# Shaping an antibody Fv against an anti-sigma factor antagonist

The target is an anti-sigma factor antagonist from the Bacteroidota/Chlorobiota group, possibly a single domain of the protein. The site is a largely helical surface with hydrophobic side chains flanked by charged ones.

Target sequence: MEINTVRTDDSVELKLEGRLDITFQESLEEAITAAFDENPKKIIVNCEGLTFISSAGLRVFMKAHKLSASTGVELYIAKLNETTKKIFDITGYLAIFNLID

Starting Fv: VH: DVQLQESGPSLVKPSQTLSLTCSVTGDSDMLNGWSWIRKFPGNRLEYMGYVNQFGKTGYNPSLKSRISITRDTSKNQYYLDLNSVTTEDTATYYCANFFGDYWGQGTLVTVSA VL: DIVLTQSPATLSVTPGNSVSLSCRASQSIGEFLHWYQQKSHESPRLLIKAGFELNSGIPSRFSGSGSGTDFTLSINSVETEDFGMYFCQQPQTRPFTFGGGTKLEIK

Predicted complex (target, then binder):
Amino acid sequence: MEINTVRTDDSVELKLEGRLDITFQESLEEAITAAFDENPKKIIVNCEGLTFISSAGLRVFMKAHKLSASTGVELYIAKLNETTKKIFDITGYLAIFNLID
Amino acid sequence: DVQLQESGPSLVKPSQTLSLTCSVTGDSDMLNGWSWIRKFPGNRLEYMGYVNQFGKTGYNPSLKSRISITRDTSKNQYYLDLNSVTTEDTATYYCANFFGDYWGQGTLVTVSA
Amino acid sequence: DIVLTQSPATLSVTPGNSVSLSCRASQSIGEFLHWYQQKSHESPRLLIKAGFELNSGIPSRFSGSGSGTDFTLSINSVETEDFGMYFCQQPQTRPFTFGGGTKLEIK
Repeated sequence: MEINTVRTDDSVELKLEGRLDITFQESLEEAITAAFDENPKKIIVNCEGLTFISSAGLRVFMKAHKLSASTGVELYIAKLNETTKKIFDITGYLAIFNLID
Repeated sequence: DVQLQESGPSLVKPSQTLSLTCSVTGDSDMLNGWSWIRKFPGNRLEYMGYVNQFGKTGYNPSLKSRISITRDTSKNQYYLDLNSVTTEDTATYYCANFFGDYWGQGTLVTVSA
Repeated sequence: DIVLTQSPATLSVTPGNSVSLSCRASQSIGEFLHWYQQKSHESPRLLIKAGFELNSGIPSRFSGSGSGTDFTLSINSVETEDFGMYFCQQPQTRPFTFGGGTKLEIK
């Protein structure tokens, strides 16, 4: 899995490519933590290239949600595919995240 | 690091409610939700339903009028209630995390007069 | 409901040989299929996660393939500990469903 970071004045976009499994969990957690440490107005996690997510990977998204709540930085999840969106639906993550296309 | 264990009665009479508990030890934040699955005599598995980490449930429609899955997060316990049981509910009952990487050992429940 | 049909119902094999187990879905489920092993008196063990990923601790002689409606679990060079029941499961579309199982037994 690769993470490509795109920055603007107000936002940090993390573009995910591949599978988010236990072997990649730490890399995503580090990237999200670094993005929050920049204190942007918003962070976008672009999941267009995300093909699989494990329970370990969902934990990283929950950590990001908690960071968003504590810091006030807006967090958006972009471009979930049908399969990944169903995982977010049944785990309840659709109800807590701001989804965009 | 995470262990699941089912507990409850091994024998239930027809028309009663079957009540089972799943106790979780270890890092419960890893689980993302909890499922009940049963295995009938003859090796048929049926997914009964789940409760996710936010308390929302999803039930197998074949059981929807009879099933309730609830949780007590302060005890790390998750519950199955199956009302109005018949002998066709005789099965081994398992709890598992949502993604299926952790399972309890299973508990055999016999429904018999 | 999505019906998963596993074949054969029983597969006899001599250890060291390779086998393939079939799971067919009644409608497309993309690539999102799990494979479980269950030995006598044990709980199901997740072998293959959706997208063909081996679960942690599963030997590389196990592999999954297929998409849409036709899926295969392959076991290269079957070992004696591999005998038991194998189930496929789709966790994508509610209600989640299991296949009827394939029994892998010694020839």

All structures and binding effects here are computational predictions, with no experimental measurements behind them. Binder residues carry H: for the heavy chain or L: for the light chain, numbered sequentially along each. Residues without a prefix belong to the target.

At the start, the heavy chain lies against Leu58, Met62, Ile90 and Thr91, while the light chain reaches Arg19, Phe52, Lys86 and Asp89. Each trial is made on the best design so far, called the current lead, and compared with it.

## L:Phe32→Trp / L:Gln92→Glu

Is this variant predicted to be affinity-enhancing, affinity-reducing or neutral?

Affinity-enhancing, and it becomes the current lead. In CDR-L1, tryptophan offers a broader ring to the same patch that phenylalanine covered: Phe52, Thr83 and Ile87. In CDR-L3, glutamine only rested against Lys86, whereas the similarly sized but negative glutamate forms a salt bridge with it. H:Lys56 also gains a salt bridge to Asp89. Better packing and charge pairing are both plausible causes, and this trial cannot separate them.

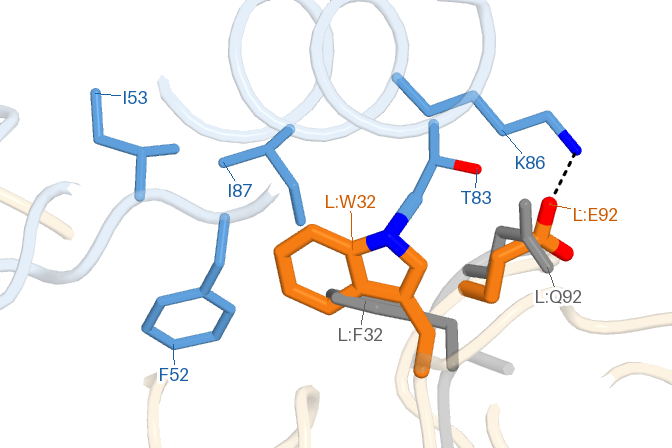
L:Phe32→Trp / L:Gln92→Glu beside Phe52, Lys86 and Ile87, with old side chains in gray, new ones in orange and target residues in blue. Each close-up shows one of several predicted models, with close polar atoms joined by dashes; a bond that most other predictions lack is treated as absent in the text.

## H:Asn52→Tyr / H:Phe99→Thr / L:Ala50→Val

Is this variant expected to be a stronger binder?

No, it is predicted to be far weaker, and the current lead stays. The variant has no reliable placement on the target, so only the old contacts offer clues. H:Asn52 in CDR-H2 hydrogen-bonds to the Ile90 backbone, H:Phe99 in CDR-H3 covers Ser55 and Leu58, and L:Ala50 in CDR-L2 sits against Phe52. Tyrosine and valine may crowd close-fitting positions, while threonine removes an aromatic surface. Any of these could be responsible.

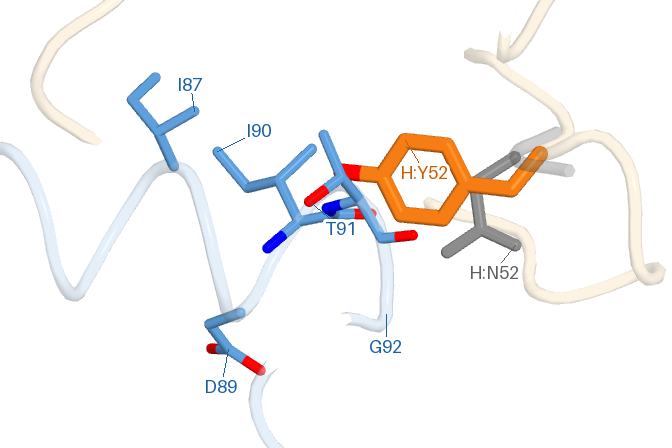
H:Asn52→Tyr near Ile90, Thr91 and Gly92, with the variant laid onto the earlier design's pose.

## H:Phe54→Val / H:Asp101→Glu

Does this pair favour binding or disfavour it in the model?

It favours binding, and both substitutions are carried forward. H:Asp101 in CDR-H3 had no lasting contact, but glutamate, longer by a methylene group, makes a salt bridge with Arg59. In CDR-H2, the compact valine touches Ala95 and Ile96, where phenylalanine touched Gly92 and Ile96. H:Met30 also settles against Met62. The added reach is an appealing explanation, though the smaller hydrophobic side chain may contribute too.

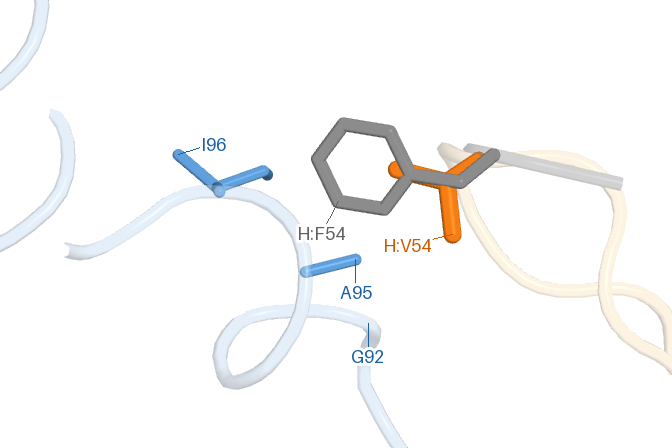
H:Phe54→Val near Gly92, Ala95 and Ile96, with the old binder laid onto the new pose.

## L:Glu31→Leu / L:Trp32→Leu

Is binding predicted to be tighter or looser after these substitutions?

Looser, so neither is kept. In the current lead, L:Glu31 pairs with Arg19 and touches Phe52, while L:Trp32 spreads over Phe52, Ile53, Thr83 and Ile87. Neither leucine holds a stable contact. Hydrophobic character alone seems insufficient in this part of CDR-L1, since leucine supplies neither the charge of glutamate nor the broad face of tryptophan.

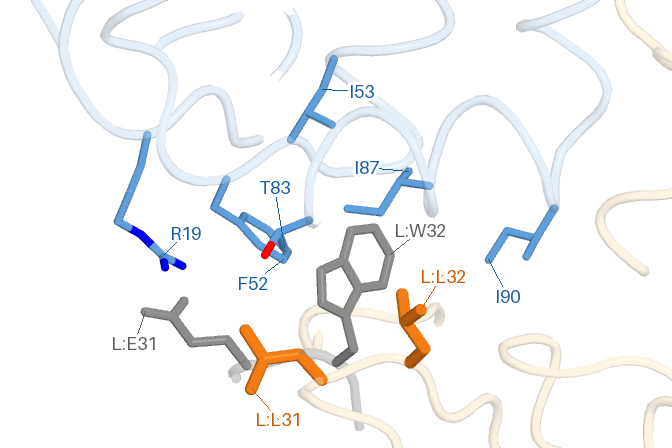
L:Glu31→Leu / L:Trp32→Leu with Arg19, Phe52, Ile53, Thr83 and Ile87.

## H:Glu101→Asp / L:Gly51→Ser

Does this pair hurt the modelled binding?

Yes, badly, and the current lead stands. Back at aspartate, H:101 hydrogen-bonds to Ser55 instead of pairing with Arg59. L:Gly51 in CDR-L2 lay at the edge of Arg19 and Phe52, and serine makes no lasting contact there. L:Phe52 picks up Arg19, but H:Met30 leaves Met62 and H:Val54 leaves Ile96. The result fits a preference for the longer acid, although the loop may also need glycine's small size or backbone freedom.

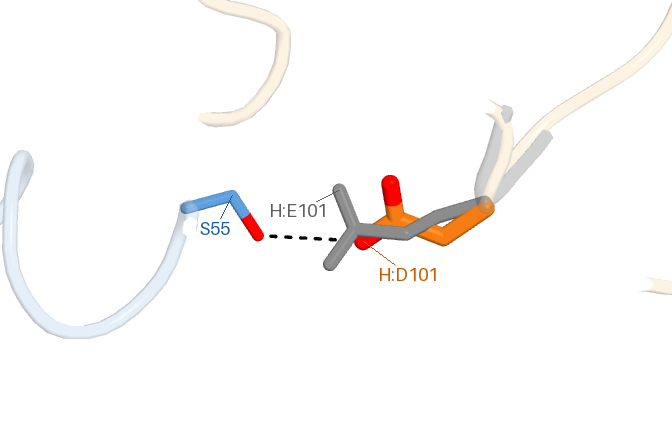
H:Glu101→Asp near Ser55, with the old binder laid onto the new pose.

## L:Phe96→Tyr

Would the predictions class this substitution as affinity-enhancing, affinity-reducing or neutral?

Affinity-reducing, so phenylalanine stays. This CDR-L3 ring rests on Ile90, which tyrosine only grazes. The salt bridge from L:Arg94 to Asp89 disappears, as does the contact between H:Phe98 and Thr91. Because the only change is an added hydroxyl, the position probably has little tolerance for extra bulk or polarity.

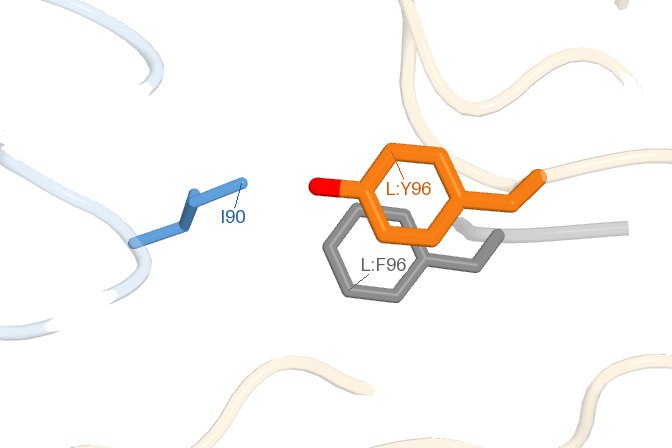
L:Phe96→Tyr beside Ile90.

## H:Asp29→Asn / L:Gly51→Asp / L:Arg94→Leu

Do these substitutions make a stronger predicted binder?

No, a much weaker one, and they are dropped. The model cannot place this variant with confidence. Leucine removes the CDR-L3 charge that paired with Asp89, and asparagine neutralises a CDR-H1 residue that only brushed Lys66. Aspartate at L:51 adds bulk and negative charge near Arg19 but also near Asp21, which could repel it. Replacing this glycine again accompanies a large loss, though its own share is unknown.

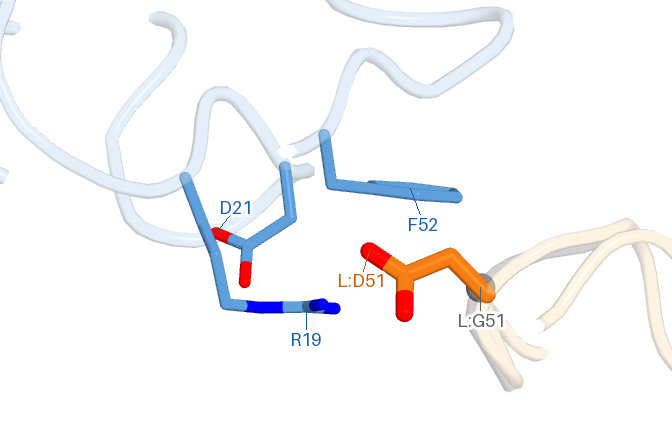
L:Gly51→Asp near Arg19, Asp21 and Phe52, with the variant laid onto the earlier design's pose.

## H:Phe98→Pro

Is proline here expected to favour binding or disfavour it?

It disfavours binding and is not adopted. H:Phe98 in CDR-H3 covers Ile90 and Thr91, while proline retains only Ile90. H:Asn52 shifts its backbone hydrogen bond from Ile90 to Asp89 and touches Gly92, H:Phe99 gains Ile87, and H:Met30 loses Met62. The new contacts apparently do not compensate for losing the aromatic ring and constraining the loop's backbone.

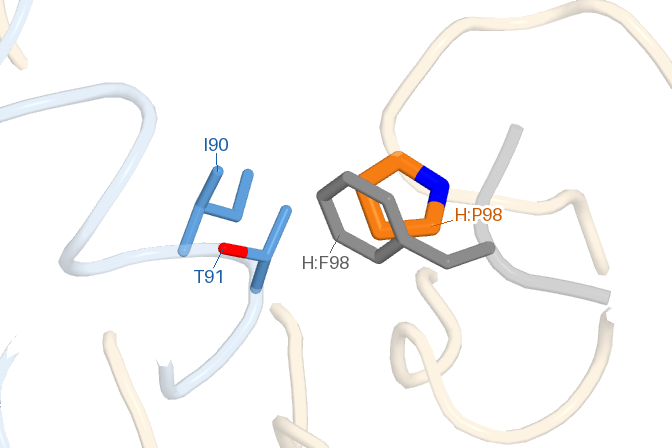
H:Phe98→Pro beside Ile90 and Thr91.

## H:Asp29→Ile / H:Phe99→Thr

Tighter or looser binding in the model after this pair?

Far looser, leaving the current lead in place. No dependable bound arrangement emerges. H:Asp29 was only marginally in touch with Lys66, but H:Phe99 lay across Ser55, Leu58 and Thr91, a span that the small, polar threonine is unlikely to cover. Both variants carrying H:Phe99→Thr fare very poorly, which casts suspicion on it, although neither tests it alone.

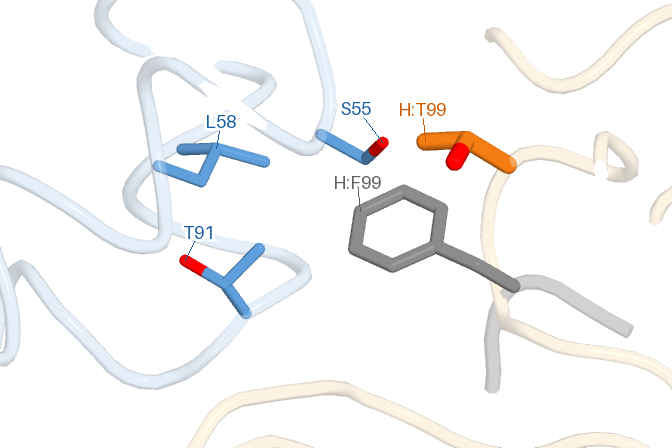
H:Phe99→Thr with Ser55, Leu58 and Thr91.

## H:Gly33→Leu / H:Gln53→Val / H:Gly58→Ala

Are these substitutions predicted to hurt binding?

No, they help, and the variant becomes the current lead. Leucine in CDR-H1 reaches Ile90 and Thr91, where glycine made no stable contact. In CDR-H2, glutamine hydrogen-bonded to the Thr91 backbone; valine makes such a bond through its own backbone and also lies against Gly92 and Tyr93. H:Ala58, like the glycine before it, has no lasting target contact.

Nearby, H:Phe98 and H:Phe99 give up Thr91 and gain Ile87 and Ser54 respectively, while H:Asn32 gains Leu58 and H:Met30 loses Met62. Closer nonpolar packing around Thr91 may explain the improvement, but the credit belongs to the set.

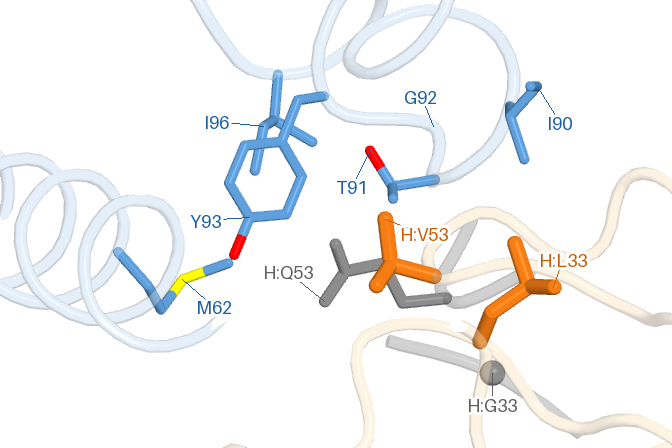
H:Gly33→Leu / H:Gln53→Val near Ile90, Thr91, Gly92 and Tyr93.

## H:Asn32→Tyr / L:Lys49→Asn

Is the predicted effect of this pair affinity-enhancing, affinity-reducing or neutral?

About neutral, so the current lead is retained. H:Asn32 in CDR-H1 touches Leu58 and hydrogen-bonds to Tyr93, and tyrosine keeps neither contact. The framework residue L:Lys49 skims Ser55, while the shorter asparagine has no stable partner. These interactions may be dispensable, but the contacts do not explain why losing them costs so little.

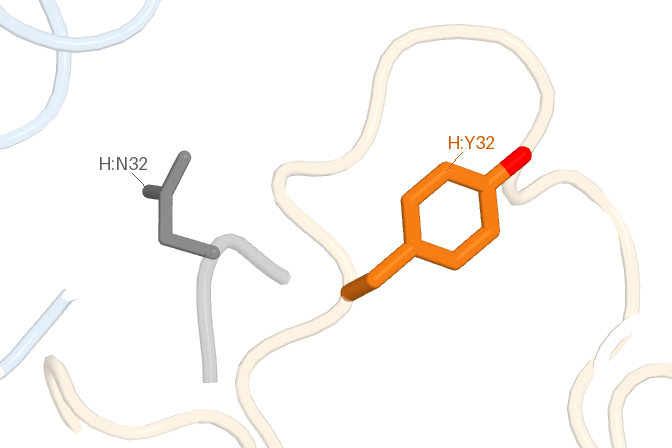
H:Asn32→Tyr, with the old binder laid onto the new pose and no target residue close enough to be drawn.

## H:Tyr50→Met

Does the model make this variant a stronger binder?

Yes, stronger, and methionine is carried forward. Tyrosine in CDR-H2 rested on Ile90, which methionine scarcely touches, so the benefit seems indirect. H:Leu31 now packs against Leu58, Arg59 and Tyr93, while H:Asn32 loses Leu58, H:Leu33 loses Ile90 and H:Val53 loses Tyr93. Exchanging a rigid ring for a flexible side chain may let CDR-H1 settle into a better position.

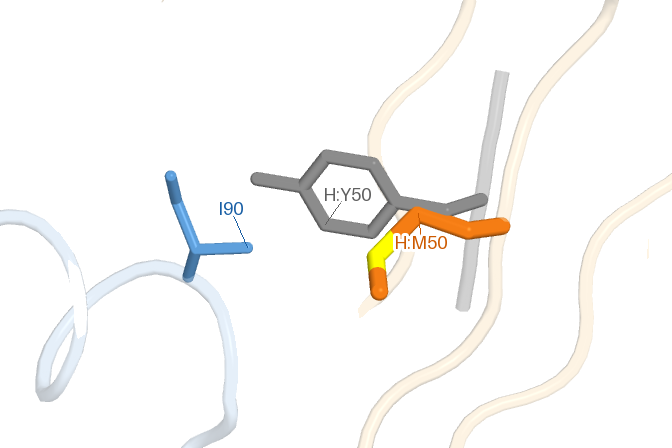
H:Tyr50→Met beside Ile90.

## L:Phe96→Trp

Does tryptophan here favour or disfavour predicted binding?

It disfavours binding, and phenylalanine remains. Both rings pack against Ile90, but with tryptophan, L:Thr93 loses its hydrogen bond to Lys86 and L:Arg94 loses its salt bridge to Asp89. Tyrosine broke that same bridge, which suggests that a side chain larger than phenylalanine displaces the neighbouring part of CDR-L3.

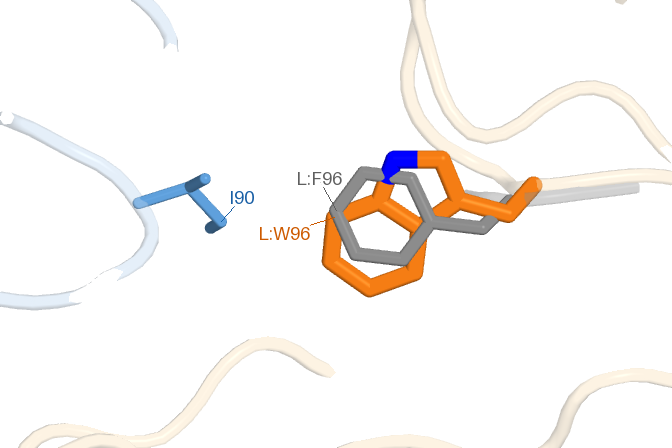
L:Phe96→Trp beside Ile90.

## L:Asn55→Glu

Should tighter or looser binding be expected from this substitution?

Neither, really: the prediction is about the same, and the current lead is kept. This CDR-L2 position has no persistent target contact as either asparagine or glutamate. H:Val53 regains Tyr93 without evident benefit. With no partner in reach, the added charge probably has little to contribute.

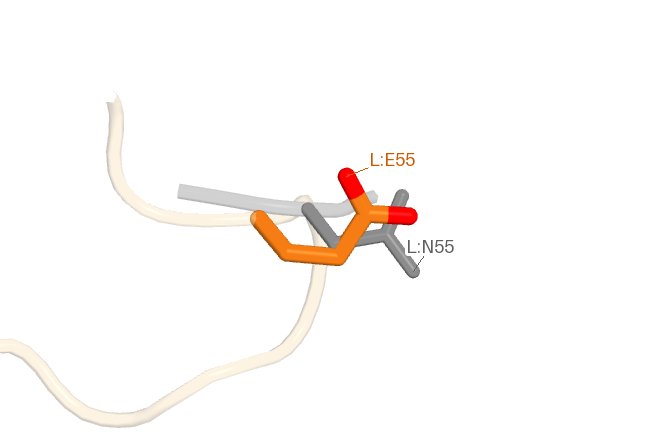
L:Asn55→Glu, with no target residue close enough to be drawn.

## H:Asp29→Glu / H:Phe98→Leu

Does this pair hurt binding, according to the predictions?

Yes, it hurts, and neither substitution is kept. In the current lead, H:Asp29 forms a salt bridge with Arg59, but glutamate only brushes that residue, so a longer acid does not always pair better. Leucine at H:98 makes glancing contact with Ile90 and Thr91 in place of the ring's packing on Ile90. Either loss could matter, and the second agrees with the earlier proline result.

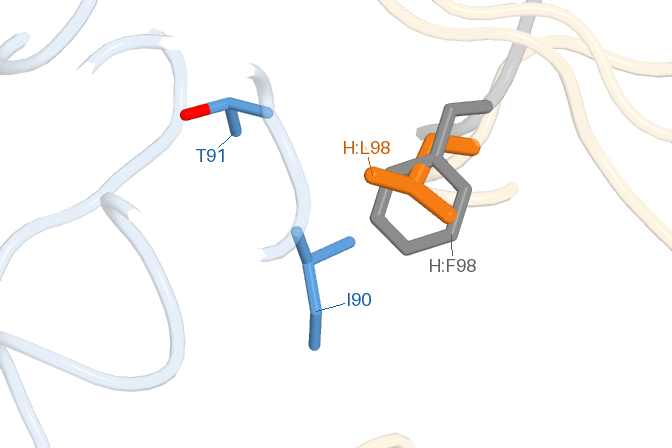
H:Phe98→Leu beside Ile90 and Thr91.

## The resulting design

The best design overall is the one made by H:Tyr50→Met. It also carries H:Gly33→Leu / H:Gln53→Val / H:Phe54→Val / H:Gly58→Ala / H:Asp101→Glu / L:Phe32→Trp / L:Gln92→Glu. It is predicted to bind far better than the starting Fv, with a confidently modelled interface.

Final Fv: VH: DVQLQESGPSLVKPSQTLSLTCSVTGDSDMLNLWSWIRKFPGNRLEYMGMVNVVGKTAYNPSLKSRISITRDTSKNQYYLDLNSVTTEDTATYYCANFFGEYWGQGTLVTVSA VL: DIVLTQSPATLSVTPGNSVSLSCRASQSIGEWLHWYQQKSHESPRLLIKAGFELNSGIPSRFSGSGSGTDFTLSINSVETEDFGMYFCQQPETRPFTFGGGTKLEIK

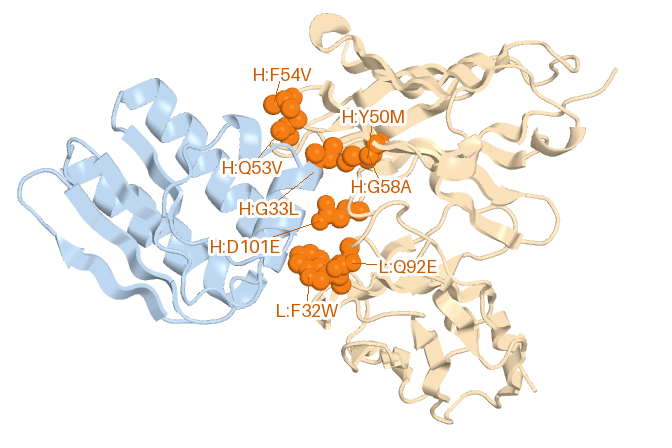
The whole final complex, with the target in pale blue, the binder in pale orange and side chains that differ from the start as orange spheres.

## What does this target want from a binder?

The predictions favour aromatic rings of the right size on the hydrophobic patches: L:Trp32 over Phe52 and Ile87, H:Phe99 on Leu58, and H:Phe98 and L:Phe96 on Ile90. Around Thr91 to Ala95, they favour aliphatic side chains at H:33, H:53 and H:54, with H:Asn52 and the H:Val53 backbone bonding to the target's backbone. A flexible methionine at H:50 is preferred to tyrosine, apparently because it lets H:Leu31 engage.

At the rim, the favoured design matches charges at a suitable reach. L:Glu31 meets Arg19, L:Glu92 meets Lys86, L:Arg94 meets Asp89, and H:Asp29 and H:Glu101 meet Arg59.

The clearest predicted penalties come from enlarging L:Phe96 or putting proline at H:98. Shrinking H:Phe99 or L:Trp32, replacing L:Gly51, enlarging H:Asn52 and disturbing the salt bridges also look unfavourable, though that evidence comes from combined substitutions.